Researcher: What is the target, and where on it does the binder sit?

Modeller: It is the DNA primase/polymerase bifunctional N-terminal domain-containing protein from Streptomyces, possibly shown here as just one domain. The site combines helix surfaces with a neighbouring loop, so it offers both greasy and charged patches.

Researcher: Here are the two sequences we begin with.
Target: MPTNALPWTLPADCSVRMLPAGRWWDAVHVPRALGEHALRLLGDATGAVIDDPGGKRLAWLVEPGAADLWDMSRLPRVELRGSATFIYVPGVDRTEGPGVHWRVPLAPGRYLTEPAFLLAVLQMATRVAR
Starting binder, 93 residues: DKFAREFKILLKFMERILDQIEEEFKEAKDEDSDEEEKKSLKDLAQDLYDRFLKLFKRYIKKAKSSGDDNKILIKQIAKMLEKFRDLIEEISQ

Predicted complex (target, then binder):
């Protein structure tokens, strides 16, 4: 089944573009070490993941507003990007650096990560880093 | 059918998280009963249990409204939630 024409994705021949968060998704930016652990715990439950090598961060996409009530004091250095912010989004087939690229590519029908799953793995990964 | 995939993902994910919590609990016991570490783990496990239960109920509601028949998977998830609750109780002792 083809991916529906998502109004926010870039064609394969596009490089990287700034897109508004808060409209189709919010973004959860996670420091690389924490994000690698979270990705291992998520396994095949993850949605798409953006890699920003320059910022040493991974970003997950979640339903807009889904992370608004998260207790961020327990998730140091994790940043939520929602309304009134922008993030760099790589072209659909940009799966390697240099620069921003898809660590976990867009998959048909699934690019968002379930917020409850993401919060769970971030909380668990934060415990190990302590 | 359309919700079977979501139930399978939830079940597999819960199992992975439960295994990780069990491993951390065993480590906490082996390191001379760190009471603060065990309390922290119990609190996290309780939070996770509550969120998984809430998500599970939401998935069931959507499946019922669509007439989806996922009785085996629903039973498996309910059993995984029981395992989660039993582990929380064990940590609390």
């Amino acid at each position: 089944m083809p991916t529906n024409a998502l109004p926010w994705t870039l064609p394969a021949d596009c490089s990287v573009r700034m897109l508004p968060a808060g409209r189709w998704w919010d973004a959860v930016h996670v420091p690389r070490a924490l994000g690698e652990h979270a990705l291992r715990l998520l396994g095949d439950a993850t949605g798409a993941v953006i890699d920003d090598p320059g910022g040493k961060r991974l970003a997950w996409l979640v339903e807009p507003g889904a992370a608004d009530l998260w207790d961020m004091s327990r998730l140091p250095r994790v940043e939520l990007r929602g309304s009134a912010t922008f993030i760099y989004v790589p072209g659909v087939d940009r799966t390697e650096g240099p620069g921003v690229h898809w660590r976990v590519p867009l998959a048909p029908g699934r690019y968002l990560t379930e917020p409850a799953f993401l919060l769970a793995v971030l909380q668990m990964a934060t415990r190990v880093a302590r | 059918d359309k919700f079977a995939r979501e139930f399978k993902i939830l079940l597999k994910f819960m199992e992975r998280i439960l295994d990780q919590i069990e491993e951390e609990f065993k480590e906490a016991k082996d390191e001379d009963s760190d009471e603060e570490e065990k309390k922290s783990l119990k609190d996290l496990a309780q939070d996770l249990y509550d969120r998984f239960l809430k998500l599970f109920k939401r998935y069931i509601k959507k499946a019922k409204s669509s007439g989806d028949d996922n009785k085996i998977l629903i039973k498996q998830i309910a059993k995984m939630l029981e395992k989660f609750r039993d582990l929380i109780e064990e940590i609390s002792q």
Which residues meet?

Modeller: On the target, Leu41, Leu42, Phe117, Ala120 and Met124 form the greasy part, with Asp44, Arg110, Glu114 and Arg127 supplying charge around it. The binder lays two helices there. Its first helix brings Ile9, Leu10, Phe13, Ile17 and Ile21, plus Lys12, Arg16 and Glu24; its second brings Leu41, Leu44, Leu48 and Leu55, plus Glu37, Ser40, Arg51 and Arg58. Every structure and every effect on binding discussed here is a computed estimate, and no experiment has tested any of them.

Researcher: Start with a double variant on helix 2, E37Y with L41W. In the parent, Glu37 forms a salt bridge with target Arg127, and Leu41 lies against the same arginine. Could you give me your best estimate of whether the pair strengthens, weakens or preserves binding to the target?

Modeller: Weakens, by this estimate, so the parent stays. Tyr37 now leans on target Arg130, while Trp41 still covers Arg127. Binder Glu24 also loses its salt bridge with Arg127, and Arg51 its hydrogen bond to target Gln123. A likely reason is that aromatic bulk doesn't replace the lost negative charge beside an arginine, though the two replacements can't be separated.

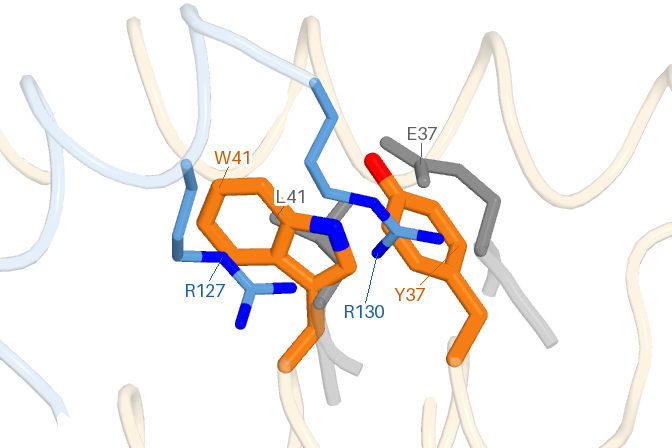
Close-up of E37Y and L41W, old side chains gray and new ones orange, with target residues Arg127 and Arg130 in blue. Each close-up shows one of several predicted models, with close polar atoms joined by dashes; some don't hold up in repeat predictions, and the text doesn't count them.

Researcher: Next, S40E with R58E, both on helix 2. Ser40 hydrogen-bonds to target Arg127, and Arg58 pairs with target Glu114. Is this double replacement expected to increase the affinity of the binder for the target?

Modeller: No; a decrease is expected, and the parent is kept. Glu40 makes only marginal contact with Arg127, and Glu58 has no lasting partner on the target. Leu55 also loses its contact with Glu114. Putting a negative side chain near Glu114 where a positive one stood probably hurts, but this variant alone can't say how much each change contributes.

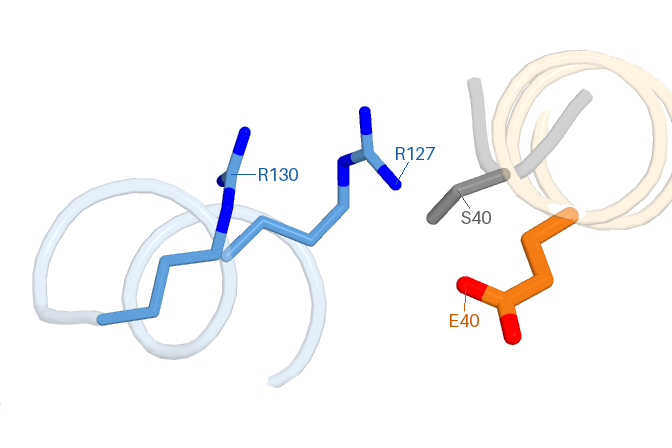
Close-up of S40E, with target residues Arg127 and Arg130.

Researcher: Now a single change, L41M. Leu41 sits on helix 2 against target Arg127. Does L41M improve binding to the target?

Modeller: No, it is predicted to make binding worse, so the parent is unchanged. Met41 hardly reaches Arg127, although binder Phe13 picks up contact with target Ala45. Methionine is more flexible than leucine, which may make it a less dependable cover for the arginine.

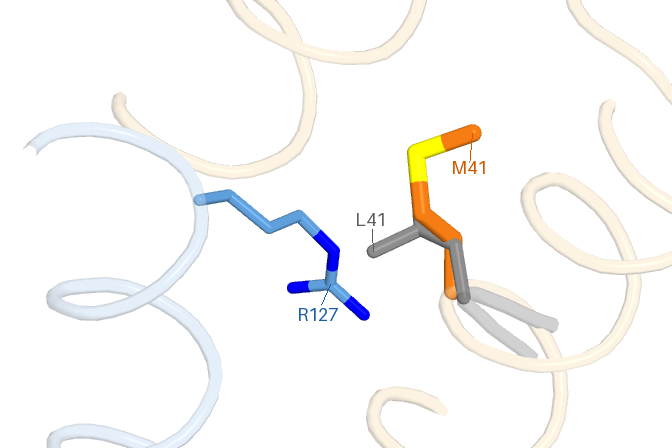
Close-up of L41M, with the old binder laid onto the new pose and target residue Arg127 shown.

Researcher: Consider E6S, near the start of helix 1. Glu6 has no stable contact with the target. I'd be very thankful if you could tell me whether the E6S variant loses or gains affinity relative to the running best.

Modeller: It gains affinity, according to the prediction, and becomes the new parent. Ser6 has no stable target contact either. The replacement removes a negative charge and shortens the side chain, but the modelled contacts don't explain the gain.

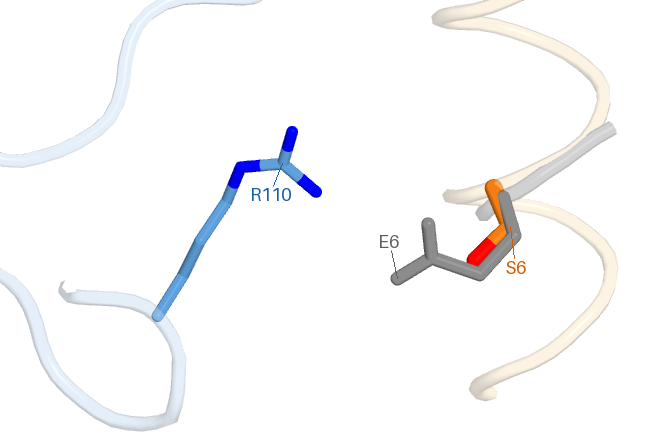
Close-up of E6S, with target residue Arg110.

Researcher: With Ser6 carried forward, take R51Y on helix 2. Arg51 lies against target Leu119 and hydrogen-bonds to target Gln123. I'd welcome your opinion on whether R51Y pushes the affinity of the binder up or down.

Modeller: Down, and by a large margin in the prediction; the parent stays. Tyr51 turns to different neighbours, with a hydrogen bond to target Glu114 and contacts with Ala116 and Phe117. Meanwhile Phe13 loses target Ala120, and both Ile21 and Leu48 lose Met124. The new contacts apparently don't repay the loss of arginine's own contacts and the surrounding greasy ones.

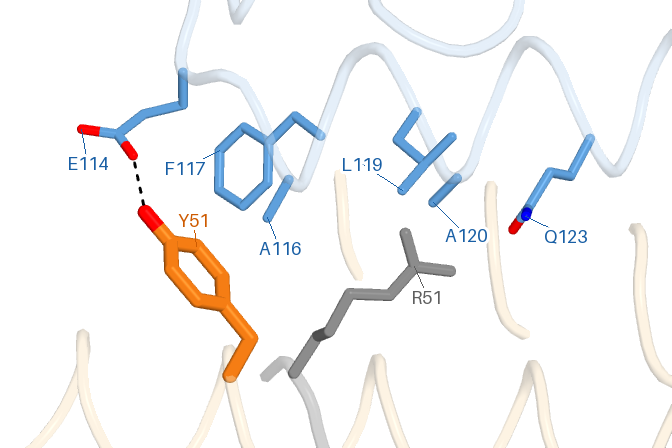
Close-up of R51Y, with target residues Glu114, Ala116, Phe117, Leu119, Ala120 and Gln123.

Researcher: The same position again, in a pair: R51S with L55F. Arg51 has the Leu119 and Gln123 contacts, and Leu55, further along helix 2, rests on target Glu114 and Phe117. Should this pair be avoided?

Modeller: Yes, binding is predicted to drop, and the parent holds. Ser51 only grazes target Ala116, whereas Phe55 keeps both of Leu55's contacts. On helix 1, Phe13 loses Ala120, Gln20 loses Leu41 and Ile21 loses Met124. Serine is probably too short to do arginine's work, though the Phe55 contribution isn't isolated.

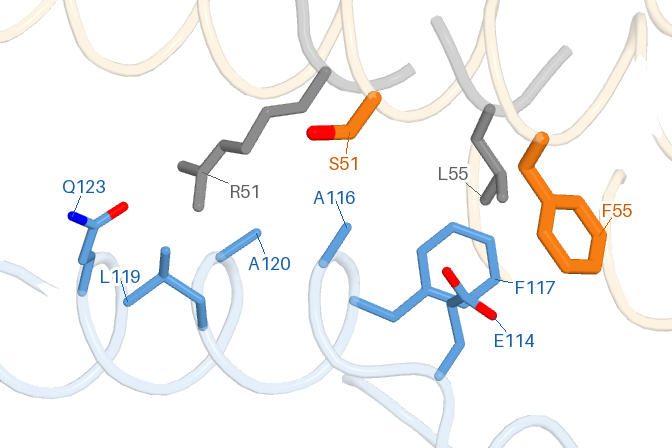
Close-up of R51S and L55F, with target residues Glu114, Ala116, Phe117, Leu119, Ala120 and Gln123.

Researcher: Now one change per helix: K12F and S40A. Lys12 forms a salt bridge with target Asp44, and Ser40 in this parent only skims target Arg127. Could you give me your best estimate of whether the pair strengthens, weakens or preserves binding?

Modeller: Preserves it, by this estimate, so the parent isn't replaced. Neither Phe12 nor Ala40 has a stable target contact. The Asp44 salt bridge may therefore add little to the predicted affinity, unless the two replacements offset each other.

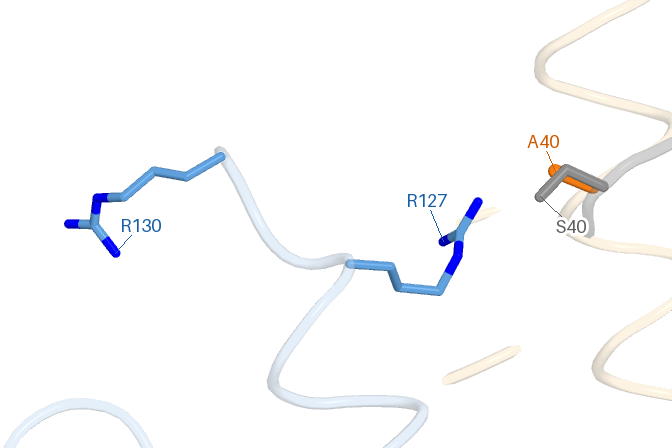
Close-up of S40A, with target residues Arg127 and Arg130.

Researcher: Back to helix 2, with R51V and L55Y. Arg51 contacts target Leu119 and Gln123; Leu55 contacts Glu114 and Phe117. Is this variant expected to have increased affinity for the target?

Modeller: No; a large decrease is expected, and the parent remains. Val51 touches target Ala116 and Phe117 but can't form arginine's hydrogen bond to Gln123. Tyr55 keeps Leu55's neighbours and adds a hydrogen bond to Glu114. That addition doesn't rescue the variant, so losing the polar reach of Arg51 is a plausible cause, not a proven one.

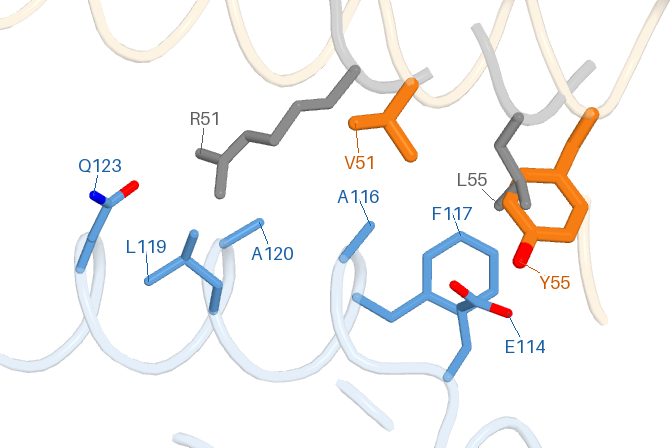
Close-up of R51V and L55Y, with target residues Glu114, Ala116, Phe117, Leu119, Ala120 and Gln123.

Researcher: On helix 1, Gln20 lies against target Leu41 and Met124. Does Q20W improve binding to the target?

Modeller: No, it is predicted to make binding much worse, and the parent stays. Trp20 covers target Met124 and Arg127, but binder Ile21, Leu44 and Leu48 all lose their contact with Met124. The likely problem is size: one large ring system gains a place while three aliphatic neighbours lose theirs.

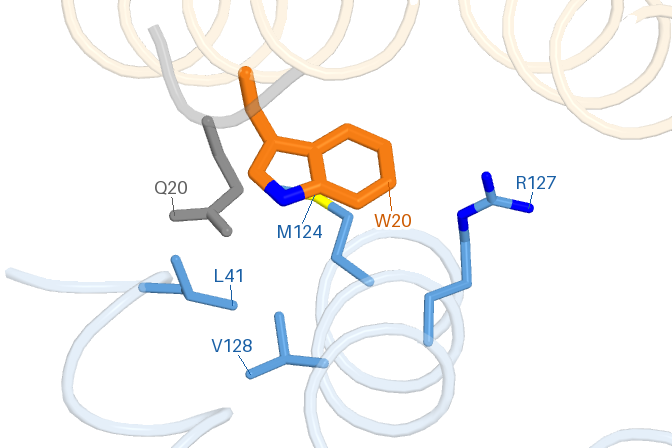
Close-up of Q20W, with target residues Leu41, Met124, Arg127 and Val128.

Researcher: Next, E24Y on helix 1 with L44W on helix 2. Glu24 has a salt bridge with target Arg127, and Leu44 rests on target Gln123 and Met124. I'd be very thankful if you could tell me whether this variant loses or gains affinity relative to the running best.

Modeller: It loses affinity, and the predicted loss is large; the parent is retained. Tyr24 spreads over target Met124, Arg127 and Val128, and Trp44 keeps Leu44's two contacts, but Leu48 loses Met124. Swapping a charge pair for aromatic contact is a plausible cost, although the extra bulk at position 44 could matter just as much.

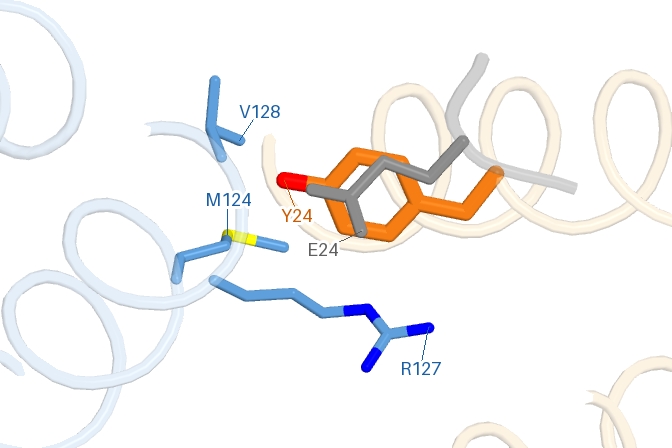
Close-up of E24Y, with target residues Met124, Arg127 and Val128.

Researcher: R16Y is a single replacement on helix 1. Arg16's side chain hydrogen-bonds to the backbone of target Leu41 and Leu42, and also lies against Leu41. I'd welcome your opinion on whether R16Y pushes the affinity of the binder up or down.

Modeller: Down, by a large predicted amount, so the parent stands. Tyr16 still touches target Leu41, but the backbone hydrogen bonds are gone. Arg51 loses its hydrogen bond to Gln123 as well, and Leu48 its contact with Met124. The loss of arginine's polar contacts is the likeliest reason, since some greasy contact survives.

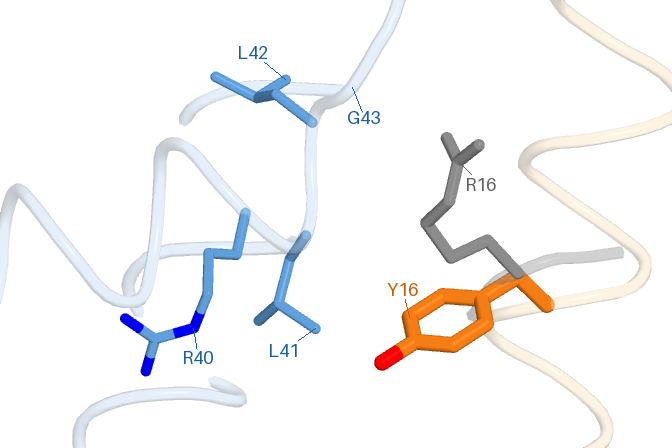
Close-up of R16Y, with target residues Arg40, Leu41, Leu42 and Gly43.

Researcher: Position 20 again, this time with a small aliphatic residue, Q20V. Gln20 touches target Leu41 and Met124. Should Q20V be avoided?

Modeller: Not necessarily; it is predicted to be neutral, and the parent carries on unchanged. Val20 keeps Met124 but loses Leu41, and neighbouring Ile21 loses Met124. A compact greasy side chain probably suits the methionine well enough to balance those losses.

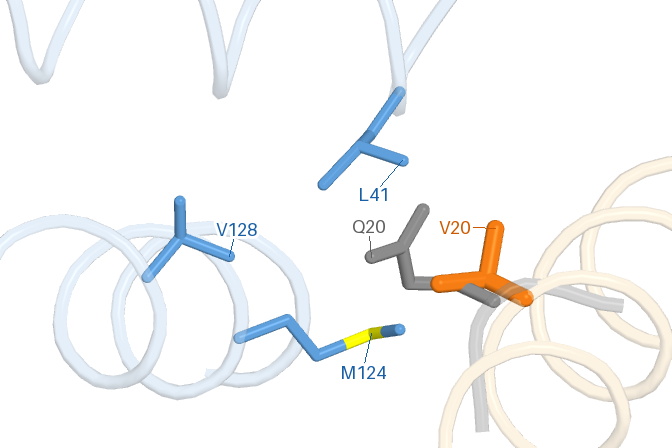
Close-up of Q20V, with target residues Leu41, Met124 and Val128.

Researcher: Then E37G with L48M, both on helix 2. Glu37 pairs with target Arg127, and Leu48 lies against target Ala120 and Met124. Could you give me your best estimate of whether the pair strengthens, weakens or preserves binding?

Modeller: Weakens it, and strongly, by this estimate; the parent stays. Gly37 scarcely meets Arg127, while Met48 keeps both of Leu48's contacts. Glycine removes the charge and also tends to loosen a helix, which may explain the drop, but the effect of Met48 can't be excluded.

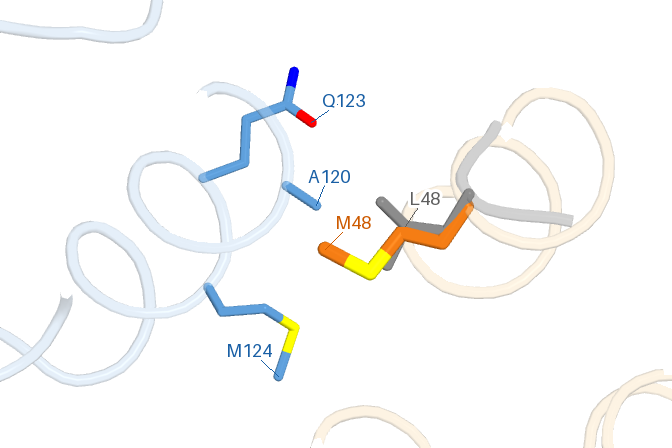
Close-up of L48M, with target residues Ala120, Gln123 and Met124.

Researcher: Another helix 2 pair is S40D with R51V. Ser40 only skims target Arg127, and Arg51 holds Leu119 and Gln123. Is the pair expected to increase the affinity of the binder for the target?

Modeller: No; a large decrease is expected, and the parent is kept. Asp40 forms a salt bridge with target Arg74, and Val51 settles on Ala116 and Phe117. On helix 1, Phe13 loses Ala120, Gln20 loses Leu41 and Ile21 loses Met124. The new charge pair evidently doesn't compensate, and the missing Arg51 is a reasonable suspect.

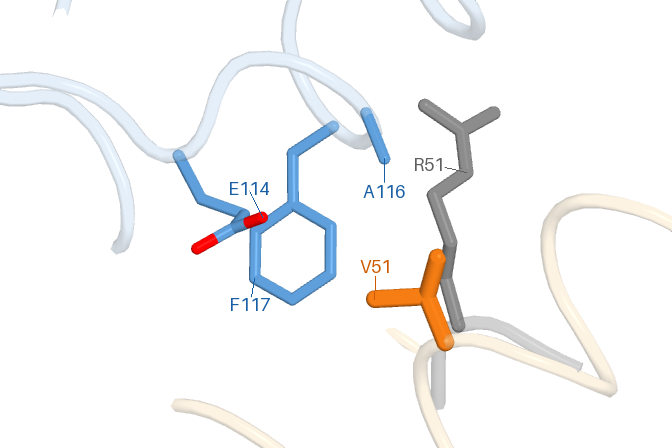
Close-up of R51V, with the old binder laid onto the new pose and target residues Glu114, Ala116 and Phe117 shown.

Researcher: Two neighbours on helix 1 come next, K12R and F13L. Lys12 pairs with target Asp44, and Phe13 reaches target Leu42, Ala45, Phe117, Ala120 and Val121. Does this double replacement improve binding to the target?

Modeller: Yes, by prediction, and it becomes the new parent. Arg12 keeps the salt bridge with Asp44, while Leu13 retains only Phe117. In return, Arg16 adds a salt bridge with Asp44, and Gln20 gains hydrogen bonds to target His37 and the backbone of Met124. These polar gains may outweigh the lost greasy contact, but the credit can't be divided between the two replacements.

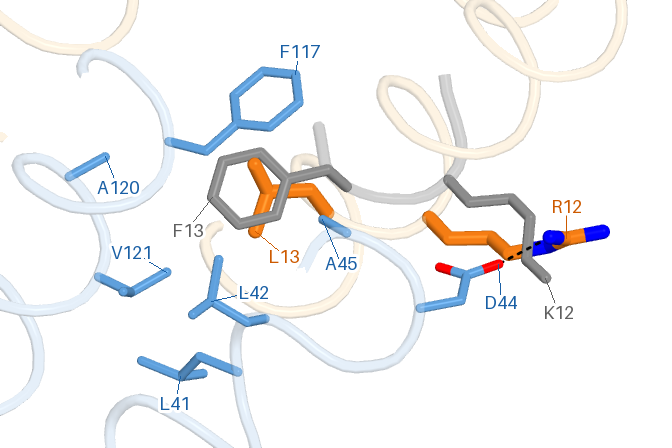
Close-up of K12R and F13L, with target residues Leu41, Leu42, Asp44, Ala45, Phe117, Ala120 and Val121.

Researcher: With Arg12 and Leu13 in the parent, consider E24Q plus S40E. Glu24 has a salt bridge with target Arg127, and Ser40 hydrogen-bonds to the same residue. I'd be very thankful if you could tell me whether the variant loses or gains affinity relative to the running best.

Modeller: It loses affinity, according to the prediction, so the parent stays. Gln24 hydrogen-bonds to Arg127 and touches target Val128; Glu40 forms salt bridges with Arg127 and Arg130. However, Gln20 loses its hydrogen bond to the Met124 backbone, and Leu48 loses Met124. Neutralising Glu24 may weaken the hold on Arg127, though this pair doesn't isolate it.

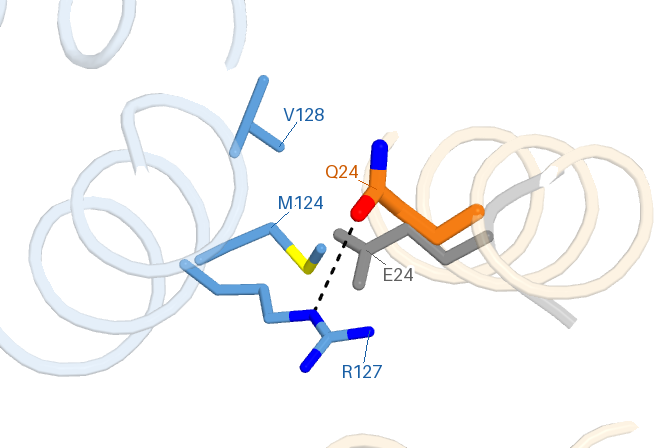
Close-up of E24Q, with target residues Met124, Arg127 and Val128.

Researcher: Then take S40E alone, in the same parent, where Ser40 hydrogen-bonds to target Arg127. I'd welcome your opinion on whether it pushes the affinity of the binder up or down.

Modeller: Neither direction, it seems from the prediction, and the parent remains. Glu40 exchanges the Arg127 hydrogen bond for a salt bridge with target Arg130, while binder Arg5 loses its contact with Arg110. One polar contact probably stands in for another. Since S40E alone is about neutral here, E24Q becomes the likelier source of the preceding loss.

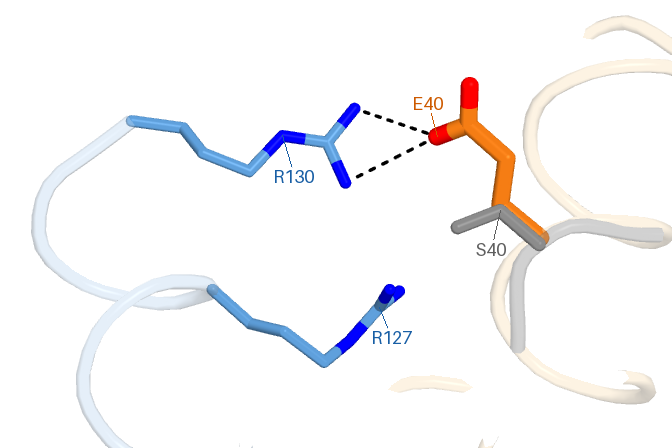
Close-up of S40E, with target residues Arg127 and Arg130.

Researcher: Next on helix 2, E37D with I60V. In this parent Glu37 only grazes target Arg127, and Ile60 has no stable target contact. Should the pair be avoided?

Modeller: Not necessarily; it is predicted to be neutral, and the parent is unchanged. Asp37 forms a salt bridge with Arg127, while Val60 remains without a target contact. Gln20 loses its hydrogen bond to the Met124 backbone and Leu48 loses Met124, so the new charge pair may simply be offset.

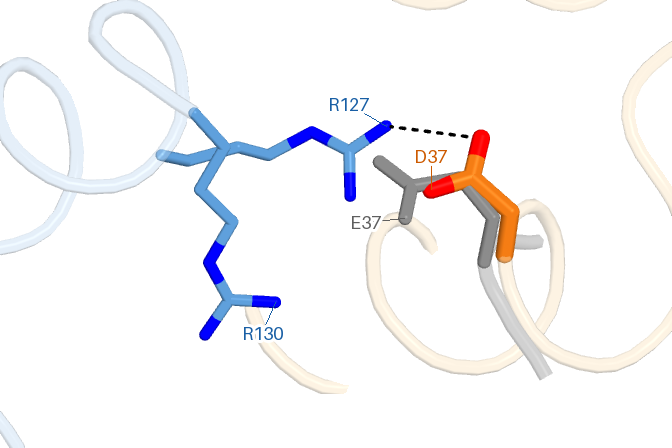
Close-up of E37D, with target residues Arg127 and Arg130.

Researcher: Finally, Q20T with R51V. Gln20 hydrogen-bonds to target His37 and the Met124 backbone and lies against Met124; Arg51 has Leu119 and Gln123. Could you give me your best estimate of whether the pair strengthens, weakens or preserves binding?

Modeller: Weakens, by this estimate, so the parent survives. Thr20 keeps only its contact with Met124, and Val51 just grazes target Ala116. Both replacements are shorter and give up hydrogen bonds, which probably contributes, but their shares remain unknown.

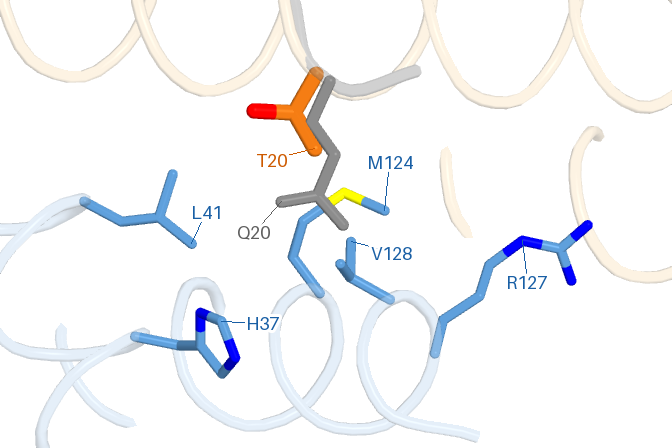
Close-up of Q20T, with target residues His37, Leu41, Met124, Arg127 and Val128.

Researcher: Which design is the overall best, then?

Modeller: The one carrying E6S, K12R and F13L. It is predicted to bind far better than the starting design, and its modelled interface is confident.
Final binder: DKFARSFKILLRLMERILDQIEEEFKEAKDEDSDEEEKKSLKDLAQDLYDRFLKLFKRYIKKAKSSGDDNKILIKQIAKMLEKFRDLIEEISQ

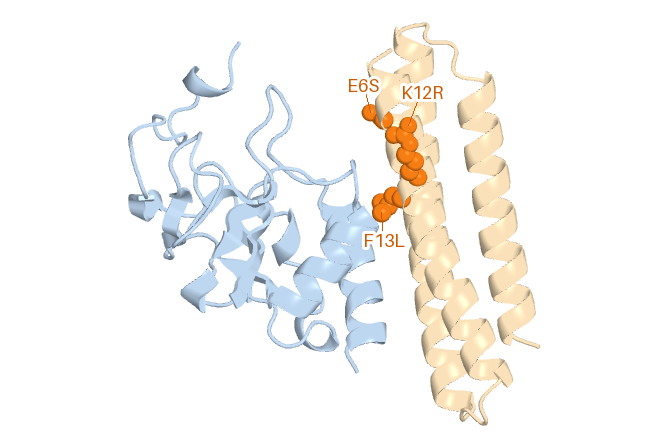
The whole final complex, with the target in pale blue, the binder in pale orange and the side chains that differ from the start as orange spheres.

Researcher: So what does this target want from a binder?

Modeller: The predictions favor two arginines above all. Arg16 should stay to hold the backbone of target Leu41 and Leu42, since tyrosine there costs a lot. Arg51 should stay beside Leu119 and Gln123: tyrosine alone is very costly, and every variant with serine or valine there also loses, though always alongside another change.

Around target Met124, Ala120 and Phe117, they favor compact aliphatic side chains, such as Leu10, Ile17, Ile21, Leu44 and Leu48. Position 20 accepts glutamine or, in the earlier parent, valine, but tryptophan is to be avoided. Leu41 is preferred over methionine against target Arg127.

That arginine also favors an acid at position 24. Position 40 is more forgiving, as serine and glutamate come out about equal in the final parent. At position 37, aspartate appears in a neutral pair, while tyrosine and glycine appear only in losing pairs, so their own effects are unsettled.

Near target Asp44, Arg12 with Leu13 is the favored combination, though a neutral pair containing Phe12 suggests that a basic residue there isn't essential. Ser6 is favored over Glu6 for reasons the contacts don't show. The broad lesson is to keep the long polar side chains that reach specific partners, and to avoid aromatic bulk where it displaces smaller greasy neighbours.